# Reading a Basic Surface: Mutations in a Nanobody Against a DUF1508 Domain

How does a small binder hold a surface crowded with positive charge? The target is a bacterial DUF1508 domain-containing protein, and the site in question gathers R55, R69, K71, K74 and R75 around a few less polar spots, I26, Y65 and I113. One acidic residue, D23, sits at its edge beside G24 and T25. A binder has to answer the charge, yet also fit the quieter ground between.

Target sequence: MVETLILISEDAHSTVAIIPEDDGTIHRISYEVLIQNPYKYSESEFHHEVHVVRRNRTDLRIESYNIRRSKLLKRFGWGIHLNSNGKLALVGANSDEYQNLATTIATERAVRISAE

The binder is a nanobody, a single antibody domain that makes contact through three loops, CDR1, CDR2 and CDR3. Residues are numbered sequentially along each chain.

Starting nanobody sequence: QVQLVESGGGLVQAGGSLRLSCAASGSIDFIDRMGWYRQAPGKERELVAAITIVGITKYADSVKGRFTISRDNAKNTVYLQMNSLKPEDTAVYYCNFDTDDEVSPSDPDGLYWGKGTPVTVSS

Predicted complex (target, then binder):
């Protein structure tokens, strides 16, 4: 696995980590899963936990999901660290850890909010 | 381009009721949350009520017990039943749809707003 920091979107709404409102949305549940379980889930396991386990959405094709489109990256100022085992953790865009990872490991930019 | 259209606003006496509706002009795939926000003059926009596709609801404390959010999946429509209206409820009410954009390369970030419908509650 290539260790990667997924950077917030180029046009992200926030460059500071924001806790999403507790409103049962996909992005709030995604936040809860990742912040409470750092480096527990791969991308596929994460999507399964969010959509199948927590939302009971067995009708969705979660294998086509792309975490690089997450609203955590687009709106809430959370980078995502993919470690060498392929496991995920949130890293606040305004944190020292984000800045350190951004200069020491491979990076990918999240999908832009606006389509090109 | 999908548009959200609110209806049902207007002038009503305190203690009265209104029912707001919001519908999308076309198909919006992967809806996650629909909601109502309001903005009174000189104030910031605030959440009034929201409902997710899986049925979780949230209400602002100021409207609990008086307002009810509901949806009609067949019509991509969300409703706000507003009972026991107070002058403090006077605002422009906006509907809002949020989507699961992790599946698609959607724009403008999977968030859709209506143009707003004014509600005035007279004493």
């Amino acid at each position: 696995m290539v260790e990667t920091l997924i950077l917030i979107s180029e046009d992200a709404h926030s460059t500071v980590a924001i806790i999403p409102e507790d409103d049962g949305t996909i992005h709030r549940i995604s936040y809860e899963v990742l912040i409470q379980n750092p480096y527990k889930y791969s991308e596929s396991e994460f999507h399964h936990e969010v959509h199948v386990v927590r939302r009971n959405r067995t009708d969705l094709r979660i294998e086509s999901y792309n975490i690089r489109r997450s609203k955590l990256l687009k709106r809430f100022g959370w980078g995502i660290h993919l470690n060498s085992n392929g496991k995920l953790a949130l890293v606040g865009a305004n944190s020292d850890e984000y800045q350190n990872l951004a200069t020491t490991i491979a990076t990918e930019r999240a999908v832009r909010i606006s389509a090109e | 381009q999908v548009q959200l259209v609110e209806s049902g606003g207007g002038l009503v006496q305190a203690g009265g009721s209104l029912r707001l509706s919001c519908a999308a002009s076309g198909s919006i795939d992967f809806i996650d949350r629909m909601g109502w926000y309001r903005q009174a003059p000189g104030k910031e926009r605030e959440l009034v009520a929201a409902i997710t596709i899986v049925g979780i609801t949230k209400y602002a404390d100021s409207v609990k017990g008086r307002f009810t959010i509901s949806r009609d999946n067949a019509k991509n429509t969300v409703y706000l039943q507003m009972n026991s209206l107070k002058p403090e409820d006077t605002a422009v009410y906006y509907c809002n749809f949020d989507t699961d954009d992790e599946v698609s390369p959607s724009d403008p970030d999977g968030l859709y707003w209506g143009k707003g419908t004014p509600v005035t509650v007279s004493s």

In the starting model, D32 and R33 of CDR1 meet the target around T25, I26, R55 and D23. The long CDR3 supplies most of the rest, with D98, D101 and D109 forming salt bridges to the basic residues. All structures and outcomes here are computed by a structure prediction model, and no experiment has confirmed them.

Each candidate below changes the parent sequence, meaning the best design so far.

## D32H

Estimate whether D32H, in CDR1, improves, impairs, or maintains binding.

It likely impairs binding, and by a large margin, so the parent sequence stays. In the parent, D32 forms a salt bridge with target R55, bonds to the backbone of I26 and rests against T25 and I26. With H32 the model finds no reliable placement. Histidine lacks aspartate's negative charge, which probably matters beside an arginine.

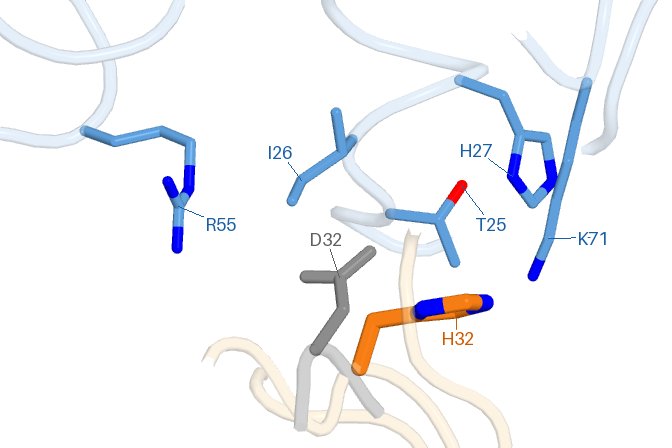
Close-up of D32H, with the old side chain in gray, the new one in orange and target residues, including I26 and R55, in blue. These views use one predicted model apiece and draw its polar contacts as dashes; the text counts only contacts that most of the models share.

## D98N/P108H

Is the D98N/P108H variant, with both mutations in CDR3, predicted to bind the target more strongly?

No, it appears to bind far more weakly, and the parent sequence is kept. D98 bridges target K71 and R75, while P108 only grazes I113. Neither new side chain is placed with confidence. Asparagine is neutral, so losing the charge at 98 is a plausible cause, but the pair cannot show how much each mutation contributes.

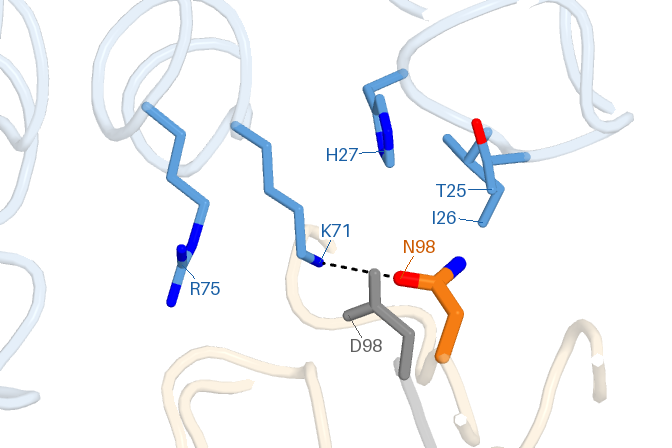
Close-up of D98N beside target residues K71 and R75.

## L111K

I'm sorry to bother you, but could you say whether L111K, near the end of CDR3, is a favourable change for binding the target?

No, it is predicted to be strongly unfavourable, and the parent sequence carries on. L111 lies against target R75, but K111 finds no lasting partner, and nearby E102 loses its contact with R69. A lysine facing an arginine probably meets repulsion where leucine offered a neutral surface.

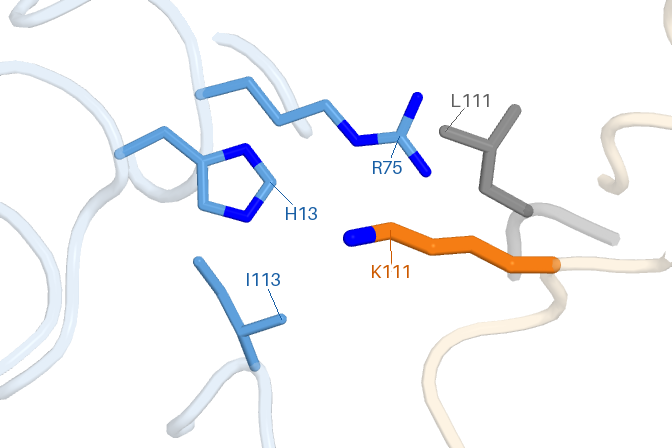
Close-up of L111K near target residues H13, R75 and I113.

## D32I/D100Y

Could D32I/D100Y, one mutation in CDR1 and one in CDR3, give the binder a tighter hold on the target?

No, a much looser hold is predicted, and neither mutation is carried forward. D32 has its salt bridge to R55 and its bond to the I26 backbone; D100 touches I26 and Y65 and hydrogen-bonds to Y65. The model cannot place either replacement convincingly. Isoleucine can supply neither charge nor a side-chain hydrogen bond, a likely handicap at 32, though the share due to D100Y stays unknown.

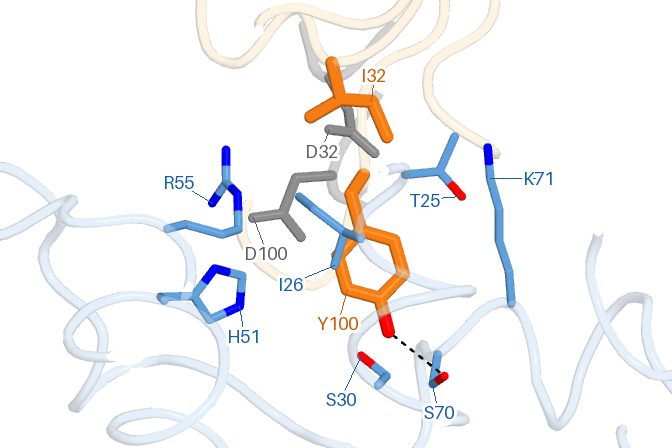
Close-up of D32I and D100Y near target residues I26, R55 and K71.

## T52N

Is T52N, in CDR2, tolerated without loss of affinity?

No, affinity is predicted to fall sharply, and the parent sequence keeps its threonine. T52 makes only light contact with target D23, G24 and T25, and N52 has no dependable position. Such slight contacts do not explain so large a loss.

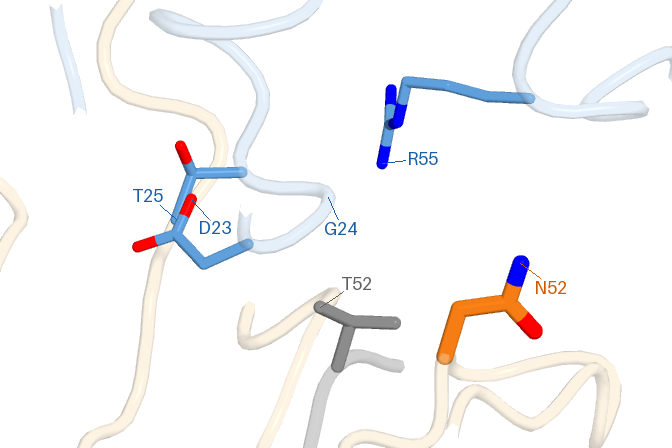
Close-up of T52N near target residues D23, G24 and T25.

## D98H

Estimate whether D98H, in CDR3, improves, impairs, or maintains binding.

It likely impairs binding severely, so the parent sequence is unchanged. This time position 98 is altered alone. D98 forms salt bridges with target K71 and R75, and the model loses confidence in the pose once histidine replaces it. The simplest inference is that this basic pair needs a negative partner.

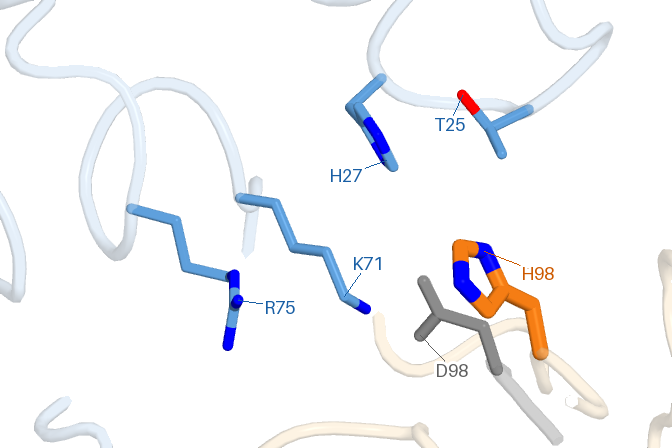
Close-up of D98H near target residues H27, K71 and R75.

## T52R

Is the T52R variant, also in CDR2, predicted to bind the target more strongly?

No, it appears to bind far more weakly, and T52 remains in the parent sequence. Target D23 is nearby and might seem a natural partner for arginine, yet no trustworthy pose emerges. Arginine is much larger than threonine, so crowding against G24 and T25 is possible, though the contacts cannot confirm it.

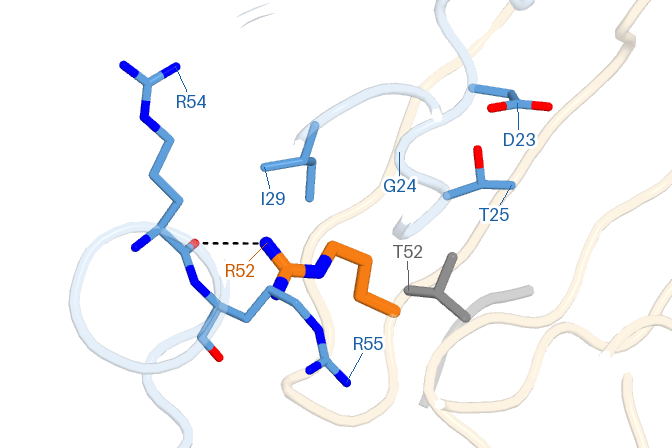
Close-up of T52R near target residues D23, G24, T25 and R55.

## T99G

I'm sorry to trouble you again, but is T99G, in CDR3, a favourable change for binding the target?

No, it is predicted to be unfavourable, though not drastically so, and the parent sequence stands. The backbone hydrogen bond from position 99 to target K71 survives, since it never depended on the side chain. The losses fall on neighbours: D100 gives up its contacts with Y65, and E102 no longer touches R69. Glycine's extra flexibility may let the loop drift.

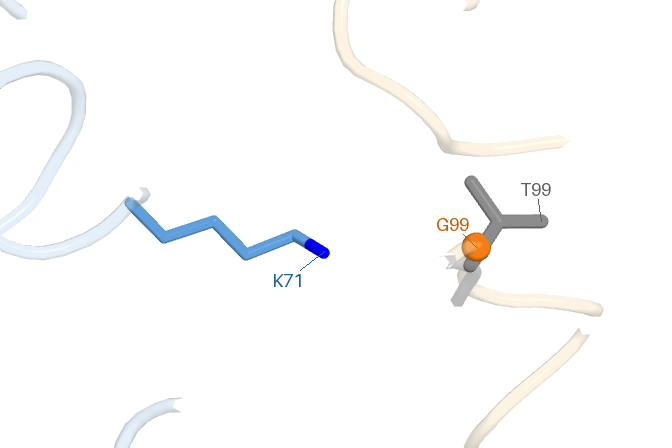
Close-up of T99G beside target residue K71.

## D32H/D98Q

Could D32H/D98Q, spanning CDR1 and CDR3, give the binder a tighter hold on the target?

No, a far looser hold is predicted, and the parent sequence is retained. D32 pairs with target R55, and D98 with K71 and R75. The variant removes both negative charges, and neither new side chain settles into a credible pose. Leaving three basic residues without these partners probably costs a good deal, though the double change cannot divide the blame.

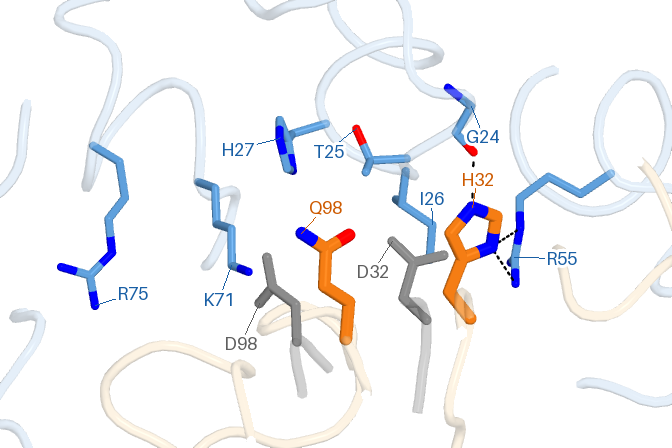
Close-up of D32H and D98Q near target residues I26, R55, K71 and R75.

## I56H/D101Y

Is I56H/D101Y, with one mutation in CDR2 and one in CDR3, tolerated without loss of affinity?

No, affinity is predicted to drop, and the parent sequence continues. Locally the mutations look productive: H56 lies against target D23 and G24, which I56 merely brushes, and Y101 spreads over R69, K71 and K74. But D101's salt bridges to K71 and K74 disappear, D32 loses touch with T25, and D100 parts from Y65. The bulkier side chains may gain their contacts by displacing neighbours; which one does so is unresolved.

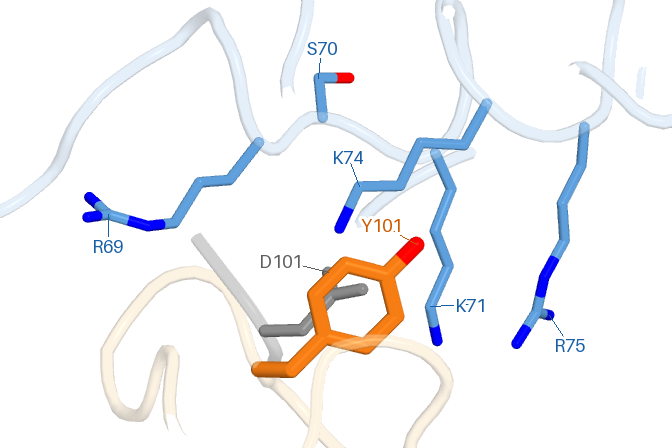
Close-up of D101Y near target residues R69, K71 and K74.

## D101N/L111F

Estimate whether D101N/L111F, both in CDR3, improves, impairs, or maintains binding.

It likely impairs binding by a large margin, so the parent sequence holds its place. N101 hydrogen-bonds to K71 and to the R69 backbone, and F111 reaches H27 and K71 as well as R75. Against that, D101's salt bridges vanish, D98 loses its salt bridge to R75, and D109 loses its backbone hydrogen bond there. Weaker charge pairing around R75 may outweigh the added contacts, but the two mutations are not separated.

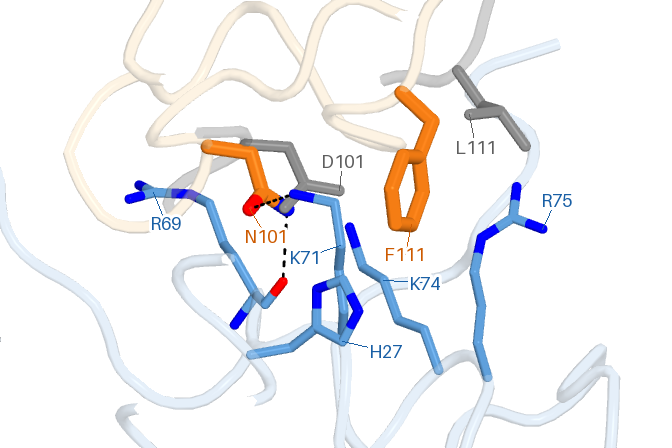
Close-up of D101N and L111F near target residues H27, R69, K71 and R75.

## E102D

Is the E102D variant, in the middle of CDR3, predicted to bind the target more strongly?

No, it appears comparable, and the parent sequence is kept. E102 hydrogen-bonds to target H47, and D102 to H51 instead. The backbone pairing with N66 persists, while contacts with R69 and S70 are lost. Both side chains are acidic, so keeping the charge may compensate for the shorter reach.

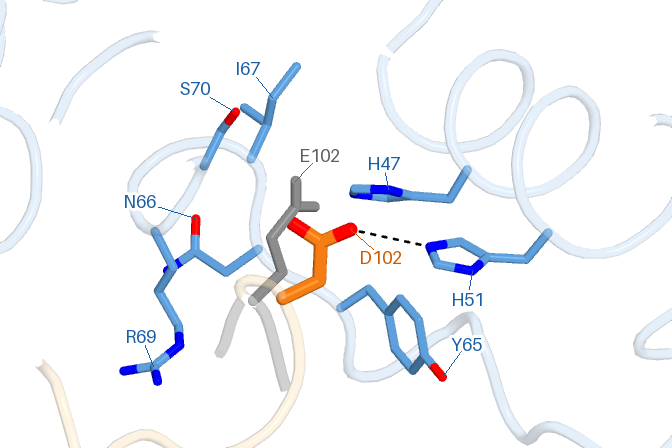
Close-up of E102D near target residues H47, H51, N66 and R69.

## V54I

Forgive one more interruption, but is V54I, in CDR2, a favourable change for binding the target?

Yes, it is predicted to be favourable, and I54 enters the parent sequence. V54 just reaches target R55, whereas I54 lies firmly against it. Isoleucine is slightly larger than valine, which probably lets it cover more of the arginine's side chain.

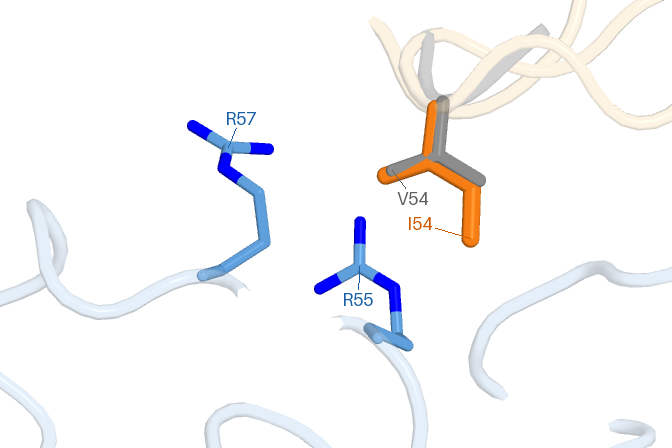
Close-up of V54I near target residues R55 and R57.

## V103P

Could V103P, in CDR3, give the binder a tighter hold on the target?

No, a far looser hold is predicted, and V103 stays in the parent sequence. V103 rests against target Y65, and the model offers no firm pose for P103. Proline is rigid and restricts the backbone, so it may prevent the loop from taking the shape it needs.

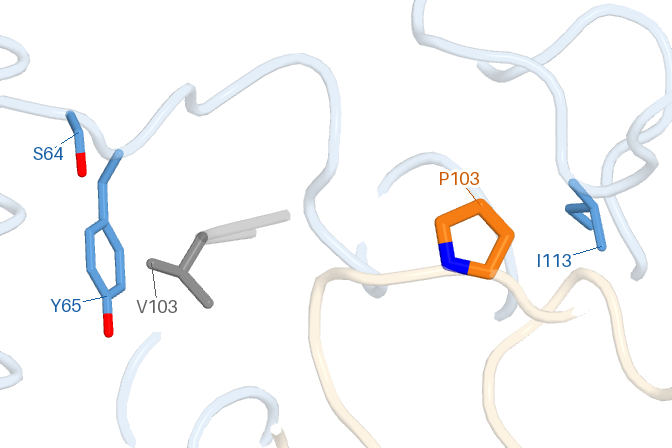
Close-up of V103P laid onto the earlier design's pose, near target residues S64, Y65 and I113.

## I54D/P108Y

Is I54D/P108Y, pairing a CDR2 mutation with one in CDR3, tolerated without loss of affinity?

Yes, and predicted affinity even improves, so both mutations are carried forward. D54 exchanges isoleucine's contact with target R55 for a salt bridge. Y108 still only skims K74 and I113, as P108 did. D109 gains a hydrogen bond to H13, while D32 gives up its own salt bridge to R55 and D100 its contacts with Y65. Opposite charges at 54 and R55 offer a sensible reason, but the gain belongs to the pair.

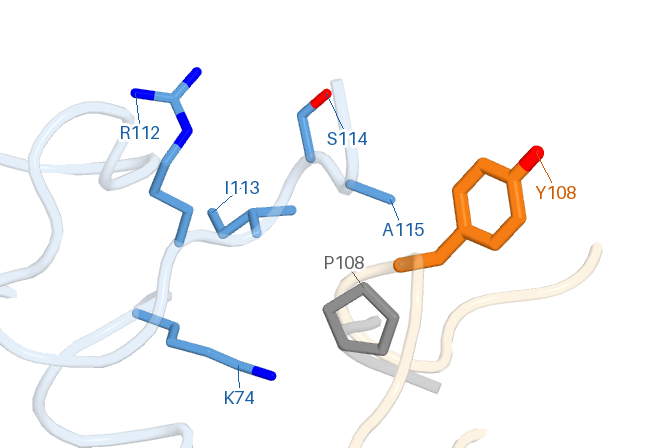
Close-up of P108Y near target residues K74, I113, S114 and A115.

## T52S

Estimate whether T52S, in CDR2, improves, impairs, or maintains binding.

It likely impairs binding, so the parent sequence keeps T52. In the current parent, T52 rests against target G24 and T25; S52 touches only G24. Serine lacks threonine's methyl group, which may account for the missing contact. Elsewhere, D109 swaps its hydrogen bond to H13 for a salt bridge with R75.

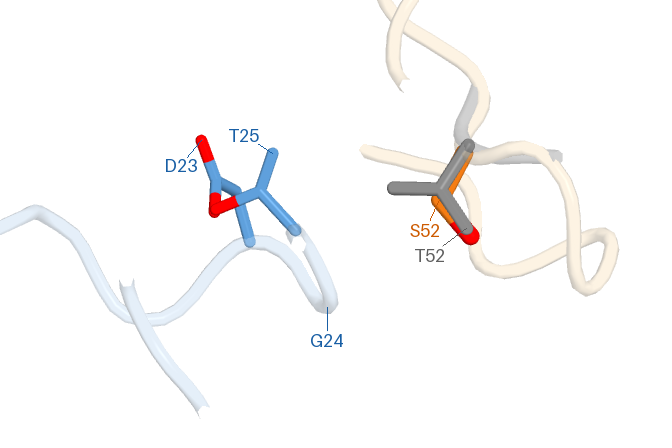
Close-up of T52S near target residues D23, G24 and T25.

## K58N/D101T

Is the K58N/D101T variant, changed in CDR2 and CDR3, predicted to bind the target more strongly?

Yes, it appears to bind more strongly, and both mutations join the parent sequence. This comes despite two lost salt bridges, K58 with target E21 and D101 with K74. T101 instead hydrogen-bonds to the R69 backbone and stays against K71, while Y108 now lies against V111 and I113. Better packing by the CDR3 loop may repay the lost charge pairs, but the mutations' separate effects are unknown.

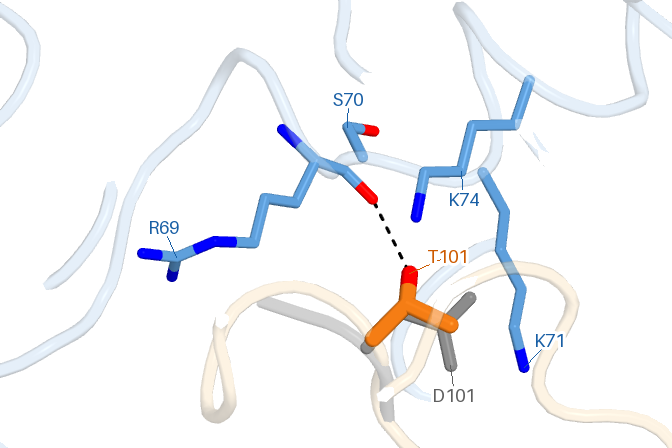
Close-up of D101T near target residues R69, K71 and K74.

## D54L

I'm sorry to ask, but is D54L, in CDR2, a favourable change for binding the target?

No, it is predicted to be unfavourable, and D54 remains. L54 still lies against target R55 but cannot form the salt bridge. E102 also loses its hydrogen bonds to H47 and the I67 backbone, although it gains one to S70. Leucine's lack of charge is the likeliest weakness here.

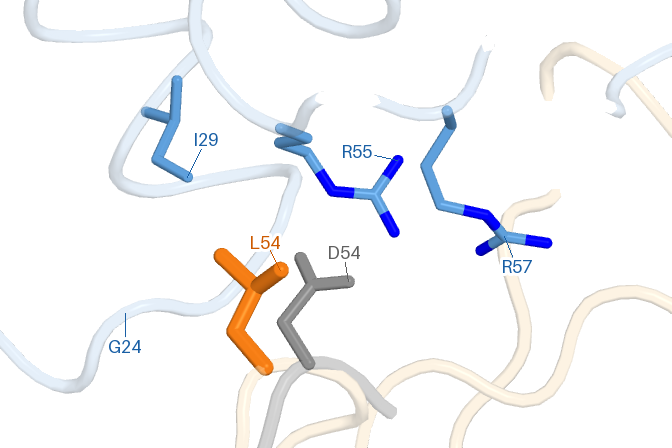
Close-up of D54L near target residues G24, R55 and R57.

## The resulting design

The best design overall carries V54D, K58N, D101T and P108Y relative to the start, and is predicted to bind far better than the starting nanobody.

Final nanobody sequence: QVQLVESGGGLVQAGGSLRLSCAASGSIDFIDRMGWYRQAPGKERELVAAITIDGITNYADSVKGRFTISRDNAKNTVYLQMNSLKPEDTAVYYCNFDTDTEVSPSDYDGLYWGKGTPVTVSS

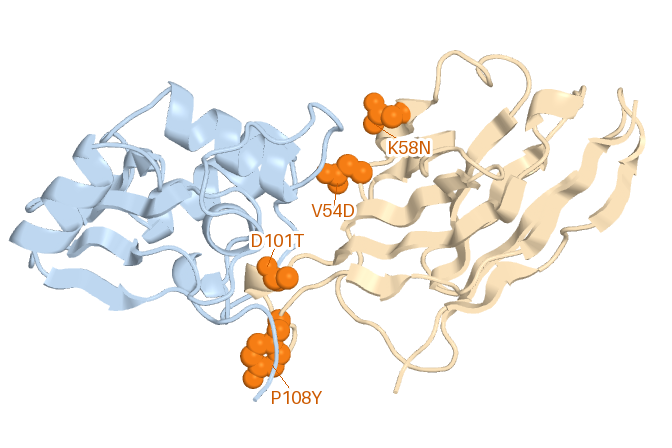
The whole final complex, with the target in pale blue, the binder in pale orange and the side chains that differ from the start as orange spheres.

## What this target wants from a binder

The predictions favor negative charge placed precisely. Position 98 wants an acid facing target K71 and R75: histidine alone fails there, and the neutral amides fail in combinations. Position 32 also favors aspartate, which in the final model still touches T25 and I26 and bonds to the I26 backbone, even though D54 has taken over the salt bridge to R55. At 54, isoleucine beats valine, and aspartate beats leucine.

Charge is not needed everywhere. At 101, threonine arrives with an improvement, while tyrosine and asparagine arrive with losses, all alongside other mutations; a small polar side chain looks acceptable there. At 102, either acid serves.

Fit governs the remainder. Position 52 favors threonine over serine, asparagine and arginine. Position 111 favors a neutral, greasy leucine against R75, and lysine should be avoided; phenylalanine is untested alone. Y108 covers V111, I113, S114 and A115 in the final model, though its own contribution is never isolated. Finally, the predictions advise against glycine at 99 and proline at 103, where the CDR3 backbone seems to need its present shape.